Nanobody design review: a bAvd-like domain-containing protein

The target was a bAvd-like domain-containing protein from the Parcubacteria group.

Target sequence: MYDLLKDVHVARRTFAKTEKYALGEKLENALLDVLLSILEAGRERHEWKVAAIEAALRNLEKARILIRLAWDTQQIHERRMSEWQAAGDKIGRMLGGWRKAS

Starting nanobody, numbered sequentially along the chain: QVQLVESGGGSVQAGGSLRLSCAASGSSFDLILVGWYRQAPGKQRELVAAITDDDITNYADFVKGRFTISRDNAKNTVYLQMNSLKPEDTAVYYCKAFVESRSGVVRSGVYWGQGTQVTVSS

Predicted complex (target, then binder):
């Protein structure tokens, strides 16, 4: 998760100025919320842990939409979009497994 | 950001009633899970009641039907109606919430209130 956030943070610098503070900011905020929700889930138990994991999953879904939009608006190349979506898929499978085990 | 403010605490005689409120300040968020916890002197903080955003409730065994948790989403407020109070209910009562941001303006996560004192005298 941290590596994806870092890669997005660095790549955001190359976005068009109008998108850097719109699409780029929204994407980075969604990924930050995924990371922070994962950290909360690690500190919590029972229903509070499940609530944190579900918030992480919802924000990850938002981030995946924003990654696709970044590609559609030519802010990132197809290779980067594919790499970021693959990272998101892996994180999503891990969060889904964690929710089930919780 | 989001702040949780408890109110409605105070002193009451055994058999009396109190209604606690937990108001969440701010905008553009949802209260996904809200709970009331209490801590008596020298004891660990314990769950009293919790309510989800779809009104599913959970109560500690010691409540035994005396307390009711409810929510008013229009006011972002959660209530704990406490009836048939006993001296052993004397504690500081804390609101705990899992907040989810709608817009990314507020930080999603766990928030605690500062607590409100409930004192039940015999």
């Amino acid at each position: 998760m941290y590596d994806l956030l870092k890669d997005v943070h660095v790549a955001r610098r190359t976005f068009a100025k109008t998108e850097k503070y719109a699409l780029g900011e929204k994407l980075e905020n969604a990924l930050l919320d995924v990371l922070l929700s994962i950290l909360e889930a690690g500190r919590e138990r029972h229903e509070w842990k499940v609530a944190a994991i579900e918030a992480a999953l919802r924000n990850l879904e938002k981030a995946r939409i924003l990654i696709r939009l970044a590609w559609d608006t030519q802010q990132i190349h197809e290779r980067r979009m594919s790499e970021w979506q693959a990272a998101g898929d892996k994180i999503g499978r891990m969060l889904g497994g964690w929710r089930k085990a919780s | 950001q989001v702040q949780l403010v408890e109110s409605g605490g105070g002193s009451v005689q055994a058999g009396g009633s109190l209604r606690l409120s937990c108001a969440a300040s701010g905008s553009s968020f949802d209260l996904i899970l809200v709970g009331w916890y209490r801590q008596a002197p020298g004891k660990q903080r314990e769950l009293v009641a919790a309510i989800t955003d779809d009104d599913i409730t959970n109560y500690a065994d010691f409540v035994k039907g005396r307390f009711t948790i409810s929510r008013d989403n229009a006011k972002n407020t959660v209530y704990l109606q406490m009836n048939s109070l006993k001296p052993e209910d004397t504690a500081v009562y804390y609101c705990k919430a899992f907040v989810e941001s709608r817009s990314g303006v507020v930080r999603s996560g766990v928030y605690w209130g500062q607590g409100t004192q409930v004192t039940v005298s015999s």

All structures and shifts in binding described here were computed, and none was measured.

Trial 1 changed the binder's Ser108→Ala, giving a weaker predicted hit than the starting design. The change removed a hydroxyl from CDR3. Neither version could be placed reliably on the target, so no contact explained the loss.

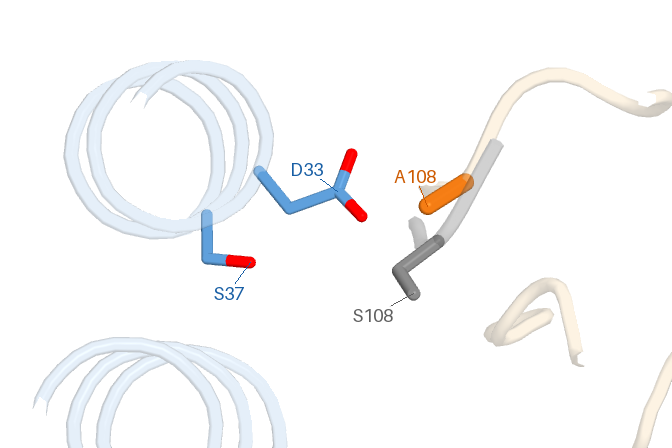
Ser108→Ala with target Asp33 and Ser37; close-ups show the old side chain in gray, the new one in orange and target residues in blue. These views use one predicted model apiece and draw its polar contacts as dashes; the description keeps to bonds found in a majority of the models.

In trial 2, the takeaway for Ser103→Asp was that predicted binding held about steady. The added negative charge in CDR3 left the binding mode unresolved, and the change was not kept.

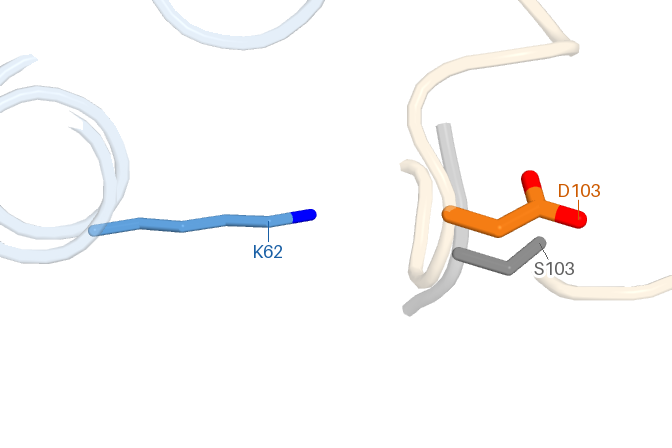
Ser103→Asp with target Lys62.

In trial 3, the call for Phe98→Leu with Ser108→Asp was that predicted binding went down. CDR3 lost an aromatic ring and gained an acid. The placement stayed uncertain, and neither change could be blamed alone.

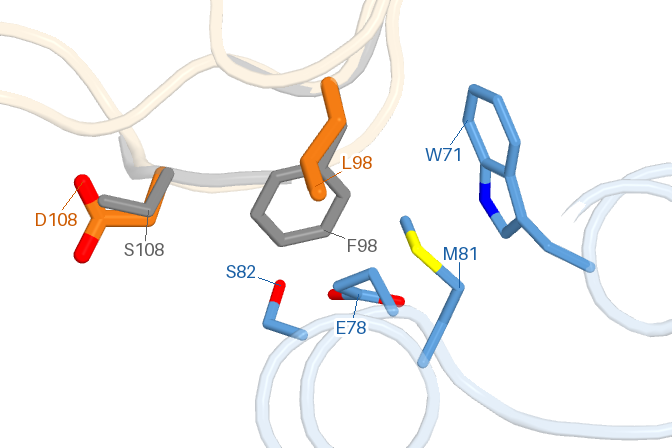
Phe98→Leu and Ser108→Asp, the old binder overlaid on the new pose, with target Trp71, Glu78, Met81 and Ser82.

The trial 4 binder, with Leu33→Gly, was a weaker predicted hit than the running best. Glycine removed a hydrophobic side chain from CDR1 and may have loosened the loop, but there was no dependable model of the contacts.

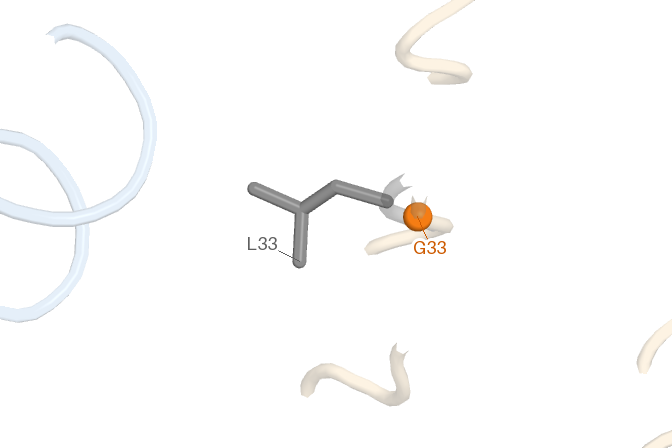
Leu33→Gly, the old binder overlaid on the new pose.

For Ser101→Lys with Arg102→Ser, in trial 5, the takeaway was little difference in computed binding. The pair moved a positive charge one place along CDR3 without settling how the binder sat. The starting design remained the running best.

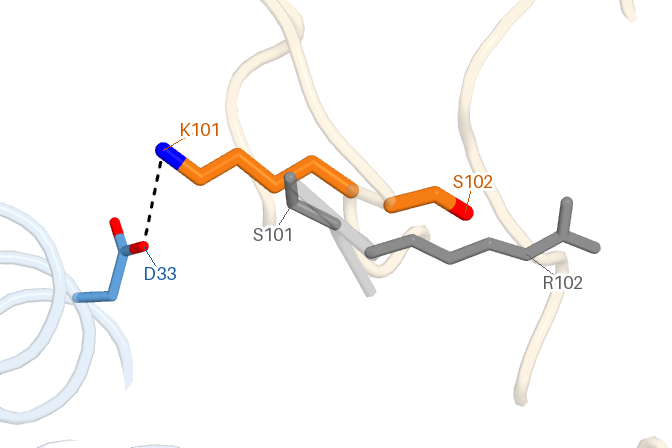
Ser101→Lys and Arg102→Ser with target Asp33.

The call for Ile32→Val, in trial 6, was that predicted binding went up. With this CDR1 side chain one carbon smaller, the binder now took a credible position on the target. Val32 itself only grazed target Ala51 and Arg58, so the benefit may have come from letting neighboring residues settle. The change was carried forward.

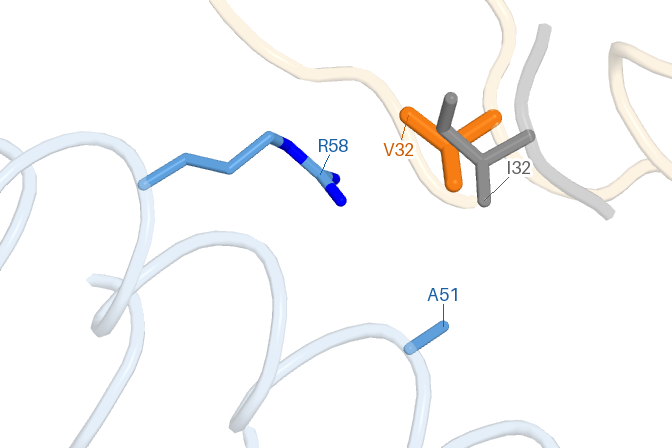
Ile32→Val with target Ala51 and Arg58.

With Val110→Leu, the trial 7 binder was a far weaker predicted hit than the running best. In CDR3, Val110 had rested against target Glu40 and Glu44 while its backbone hydrogen-bonded to Glu40. With leucine, the complex was no longer well defined. Valine branches close to the backbone and favors an extended chain, which may have positioned that bond.

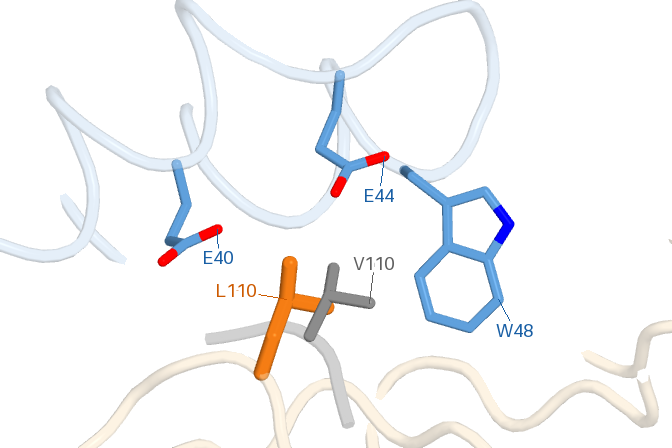
Val110→Leu with target Glu40, Glu44 and Trp48.

In trial 8, the takeaway for Gly35→Met was that predicted binding deteriorated sharply. Gly35, at the end of CDR1, had lain just within reach of target Trp48, and the variant had no reliable placement. A long side chain probably did not fit beside the bulky indole ring.

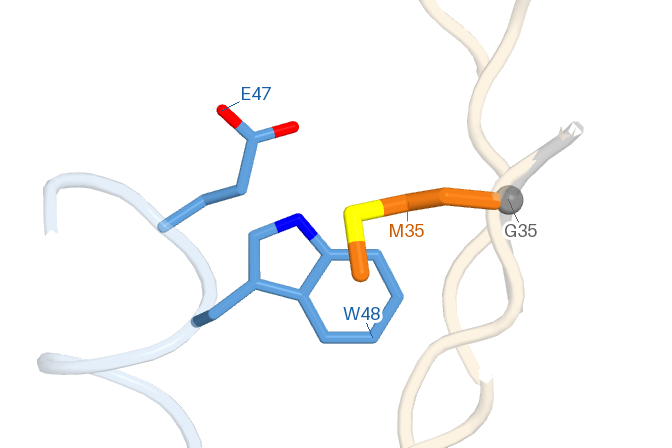
Gly35→Met overlaid on the earlier design's pose, with target Glu47 and Trp48.

Trial 9 made Ser108→Asp on its own, and the call was that predicted binding fell steeply. The serine had hydrogen-bonded to target Asp33. Replacing it with a carboxylate would set like charges together, a plausible reason that the binder lost its defined position.

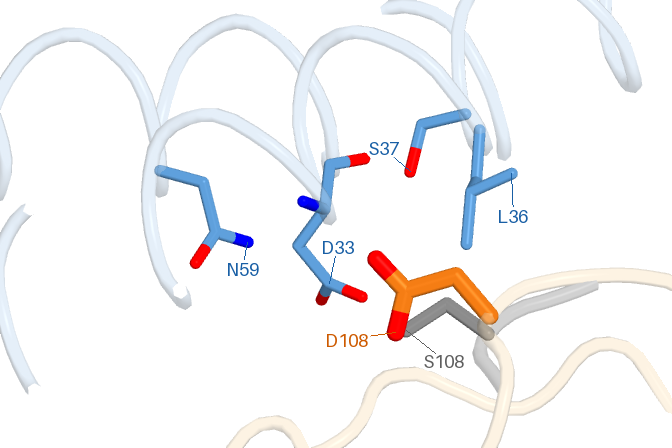
Ser108→Asp overlaid on the earlier design's pose, with target Asp33, Leu36, Ser37 and Asn59.

The binder with Glu100→Asp, in trial 10, was a weaker predicted hit than the running best. Glu100 in CDR3 had lain against target Ala55 and formed a salt bridge with Arg58, whereas the variant's placement was uncertain. Aspartate kept the charge on a shorter side chain, suggesting that reach mattered here.

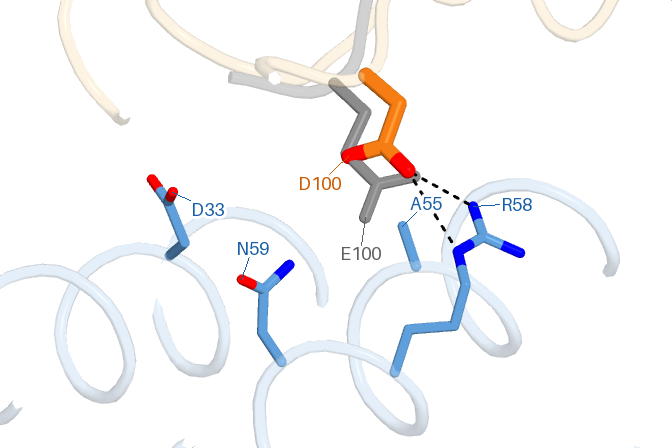
Glu100→Asp with target Asp33, Ala55, Arg58 and Asn59.

In trial 11, the takeaway for Ala50→Asn with Ala97→Met was that predicted binding improved. In CDR2, Ala50 had only brushed target Glu47, while asparagine, whose amide can donate to a carboxylate, packed against it and made a hydrogen bond. Position 97 in CDR3 stayed marginally in contact with target Trp48. The contacts pointed toward Asn50, but neither change was tested alone. Both entered the running best.

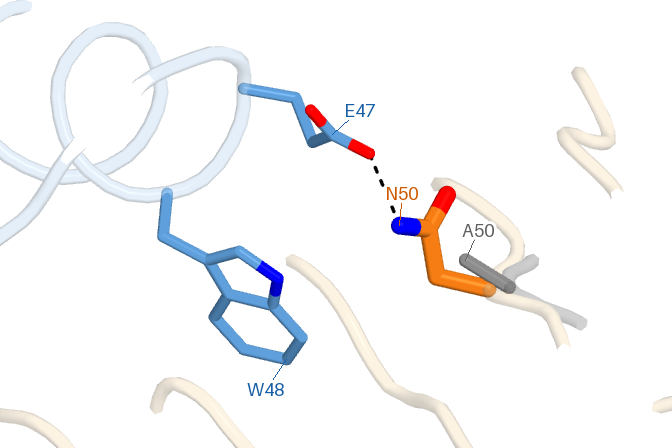
Ala50→Asn with target Glu47 and Trp48.

The call for Lys96→Gln with Val110→Tyr, in trial 12, was a large drop in predicted binding. Lys96 in CDR3 had formed a salt bridge with target Glu44 and leaned on Trp48, while Val110 had engaged target Glu40 and Glu44. The variant could not be placed with confidence. Losing the positive charge, crowding the site with a ring, or both could have been responsible.

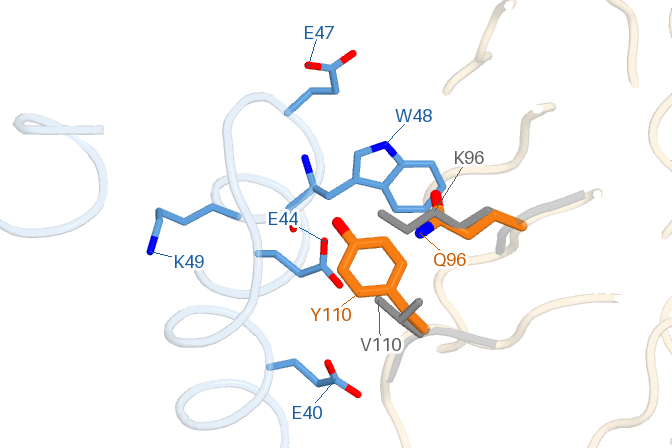
Lys96→Gln and Val110→Tyr overlaid on the earlier design's pose, with target Glu40, Glu44, Glu47, Trp48 and Lys49.

The trial 13 binder, with Gly109→Thr, was a weaker predicted hit than the running best. This CDR3 glycine had made slight contact with target Glu40, and threonine hydrogen-bonded to it. Binder Arg107 also gained a salt bridge to target Asp33, and binder Ser108 packed against that same acid. However, binder Val110 lost its backbone bond to Glu40 and its packing against target Glu44. The new contacts apparently did not repay that disturbance.

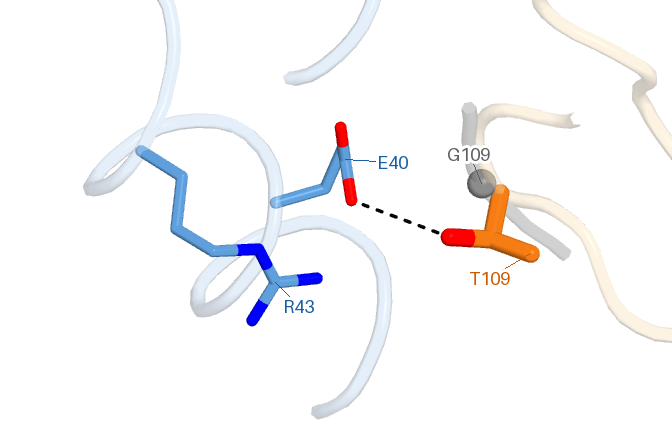
Gly109→Thr with target Glu40 and Arg43.

For Ser108→His with Gly109→Arg, in trial 14, the takeaway was that modelled binding deteriorated greatly. In the running best, Ser108 lightly touched target Asp33 and Glu40, and Gly109 skimmed Glu40. The variant had no trustworthy binding mode. Although arginine could complement an acidic surface, this stretch of CDR3 may have lacked room for the larger pair or needed glycine's flexibility.

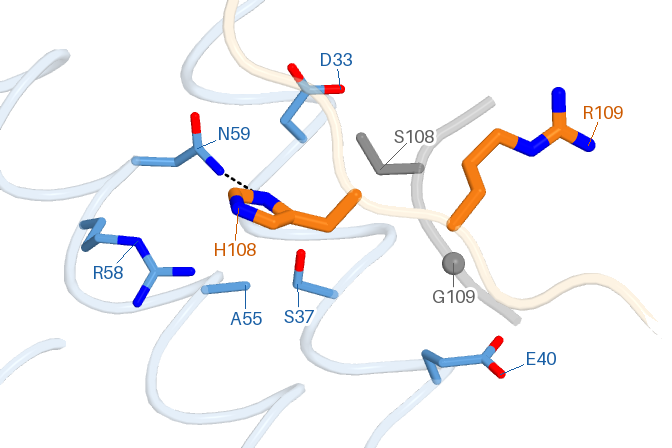
Ser108→His and Gly109→Arg with target Asp33, Ser37, Glu40, Ala55, Arg58 and Asn59.

In trial 15, the call for Leu33→Ile was that predicted binding rose. Both isomers sat against target Glu47, Trp48 and Ala51. Elsewhere, binder Asn50 gained packing against Trp48, while the framework's Tyr37 lost its hydrogen bond and packing there. Isoleucine's different branching may have fitted this patch better, although the contacts alone did not explain the gain. The change was kept.

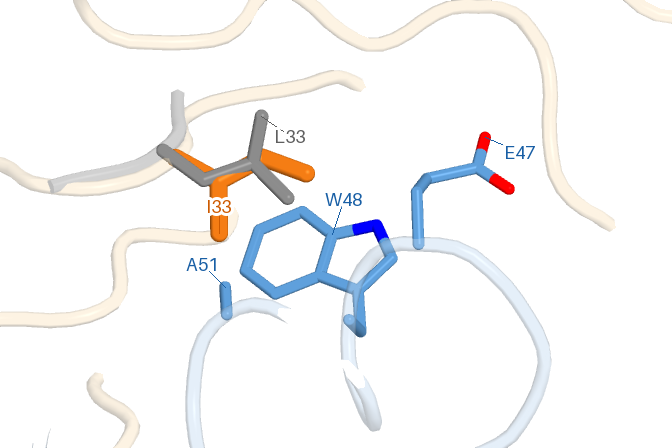
Leu33→Ile with target Glu47, Trp48 and Ala51.

With Ser108→Thr, the trial 16 binder was a stronger predicted hit and became the running best. Both residues hydrogen-bonded to target Asp33. Threonine retained the hydroxyl that alanine, aspartate and histidine lacked, and its extra methyl group may have steadied the side chain in a bonding orientation.

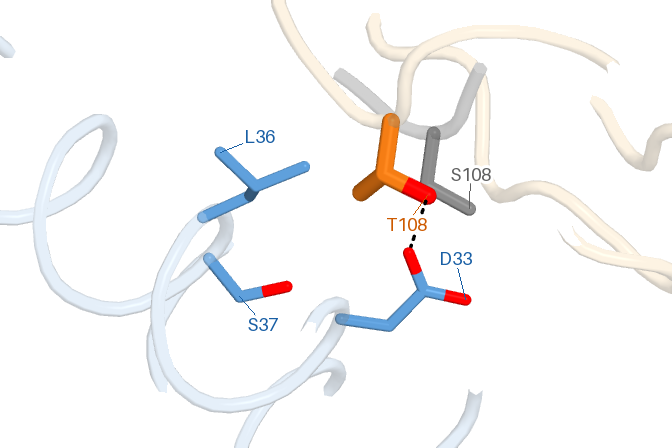
Ser108→Thr with target Asp33, Leu36 and Ser37.

Trial 17 made Ser103→Asp on this newer design, and the takeaway was that predicted binding stayed about level. Either residue hydrogen-bonded to target Asn29 through its backbone, which was probably why the side chain made little difference. Serine was retained.

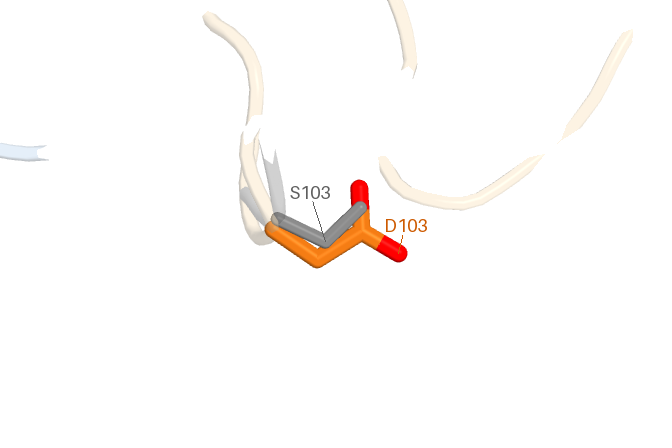
Ser103→Asp in the binder.

The overall best was the trial 16 design, carrying Ile32→Val, Leu33→Ile, Ala50→Asn, Ala97→Met and Ser108→Thr. It was predicted to bind far better than the start, with a confidently modelled interface.

Final sequence: QVQLVESGGGSVQAGGSLRLSCAASGSSFDLVIVGWYRQAPGKQRELVANITDDDITNYADFVKGRFTISRDNAKNTVYLQMNSLKPEDTAVYYCKMFVESRSGVVRTGVYWGQGTQVTVSS

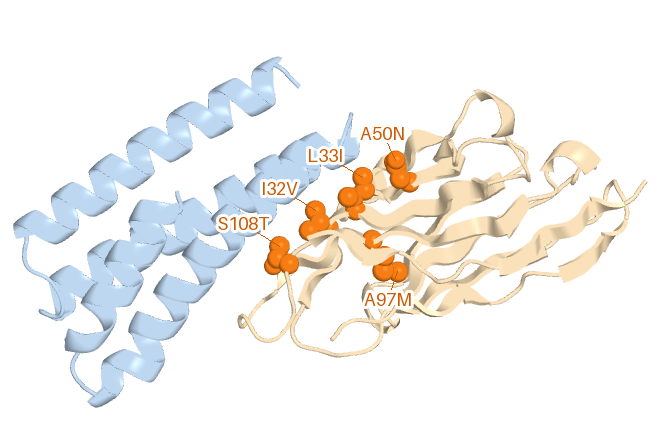
The final complex, with the target in pale blue, the binder in pale orange and side chains that differ from the start as orange spheres.

On this mostly helical site, the predictions favored a binder that surrounded target Trp48 and paired with the nearby charges. Binder Ile33 and Phe98 supplied branched and aromatic surfaces against Trp48, with Ile33 also reaching target Ala51 and Phe98 reaching Ala52 and Ala55. Binder Tyr37 again hydrogen-bonded to Trp48 in the final model. The target's acids were met by hydrogen-bond donors or positive charges: Glu47 by binder Asn50 and Asn58, Glu44 by Lys96, Glu40 by Arg107 and the Val110 backbone, and Asp33 by Thr108. Binder Glu100 supplied an acid long enough to reach target Arg58 and Asn59.

The predictions also favored compact residues at several binder positions: valine at 32 and 110, glycine at 35 and 109, and a small hydroxyl side chain, preferably threonine, at 108. Position 103 accepted serine or aspartate. They disfavored added bulk at 35, 109 or 110, stripping the side chain from 33, shortening Glu100, and placing an acid at 108 opposite target Asp33.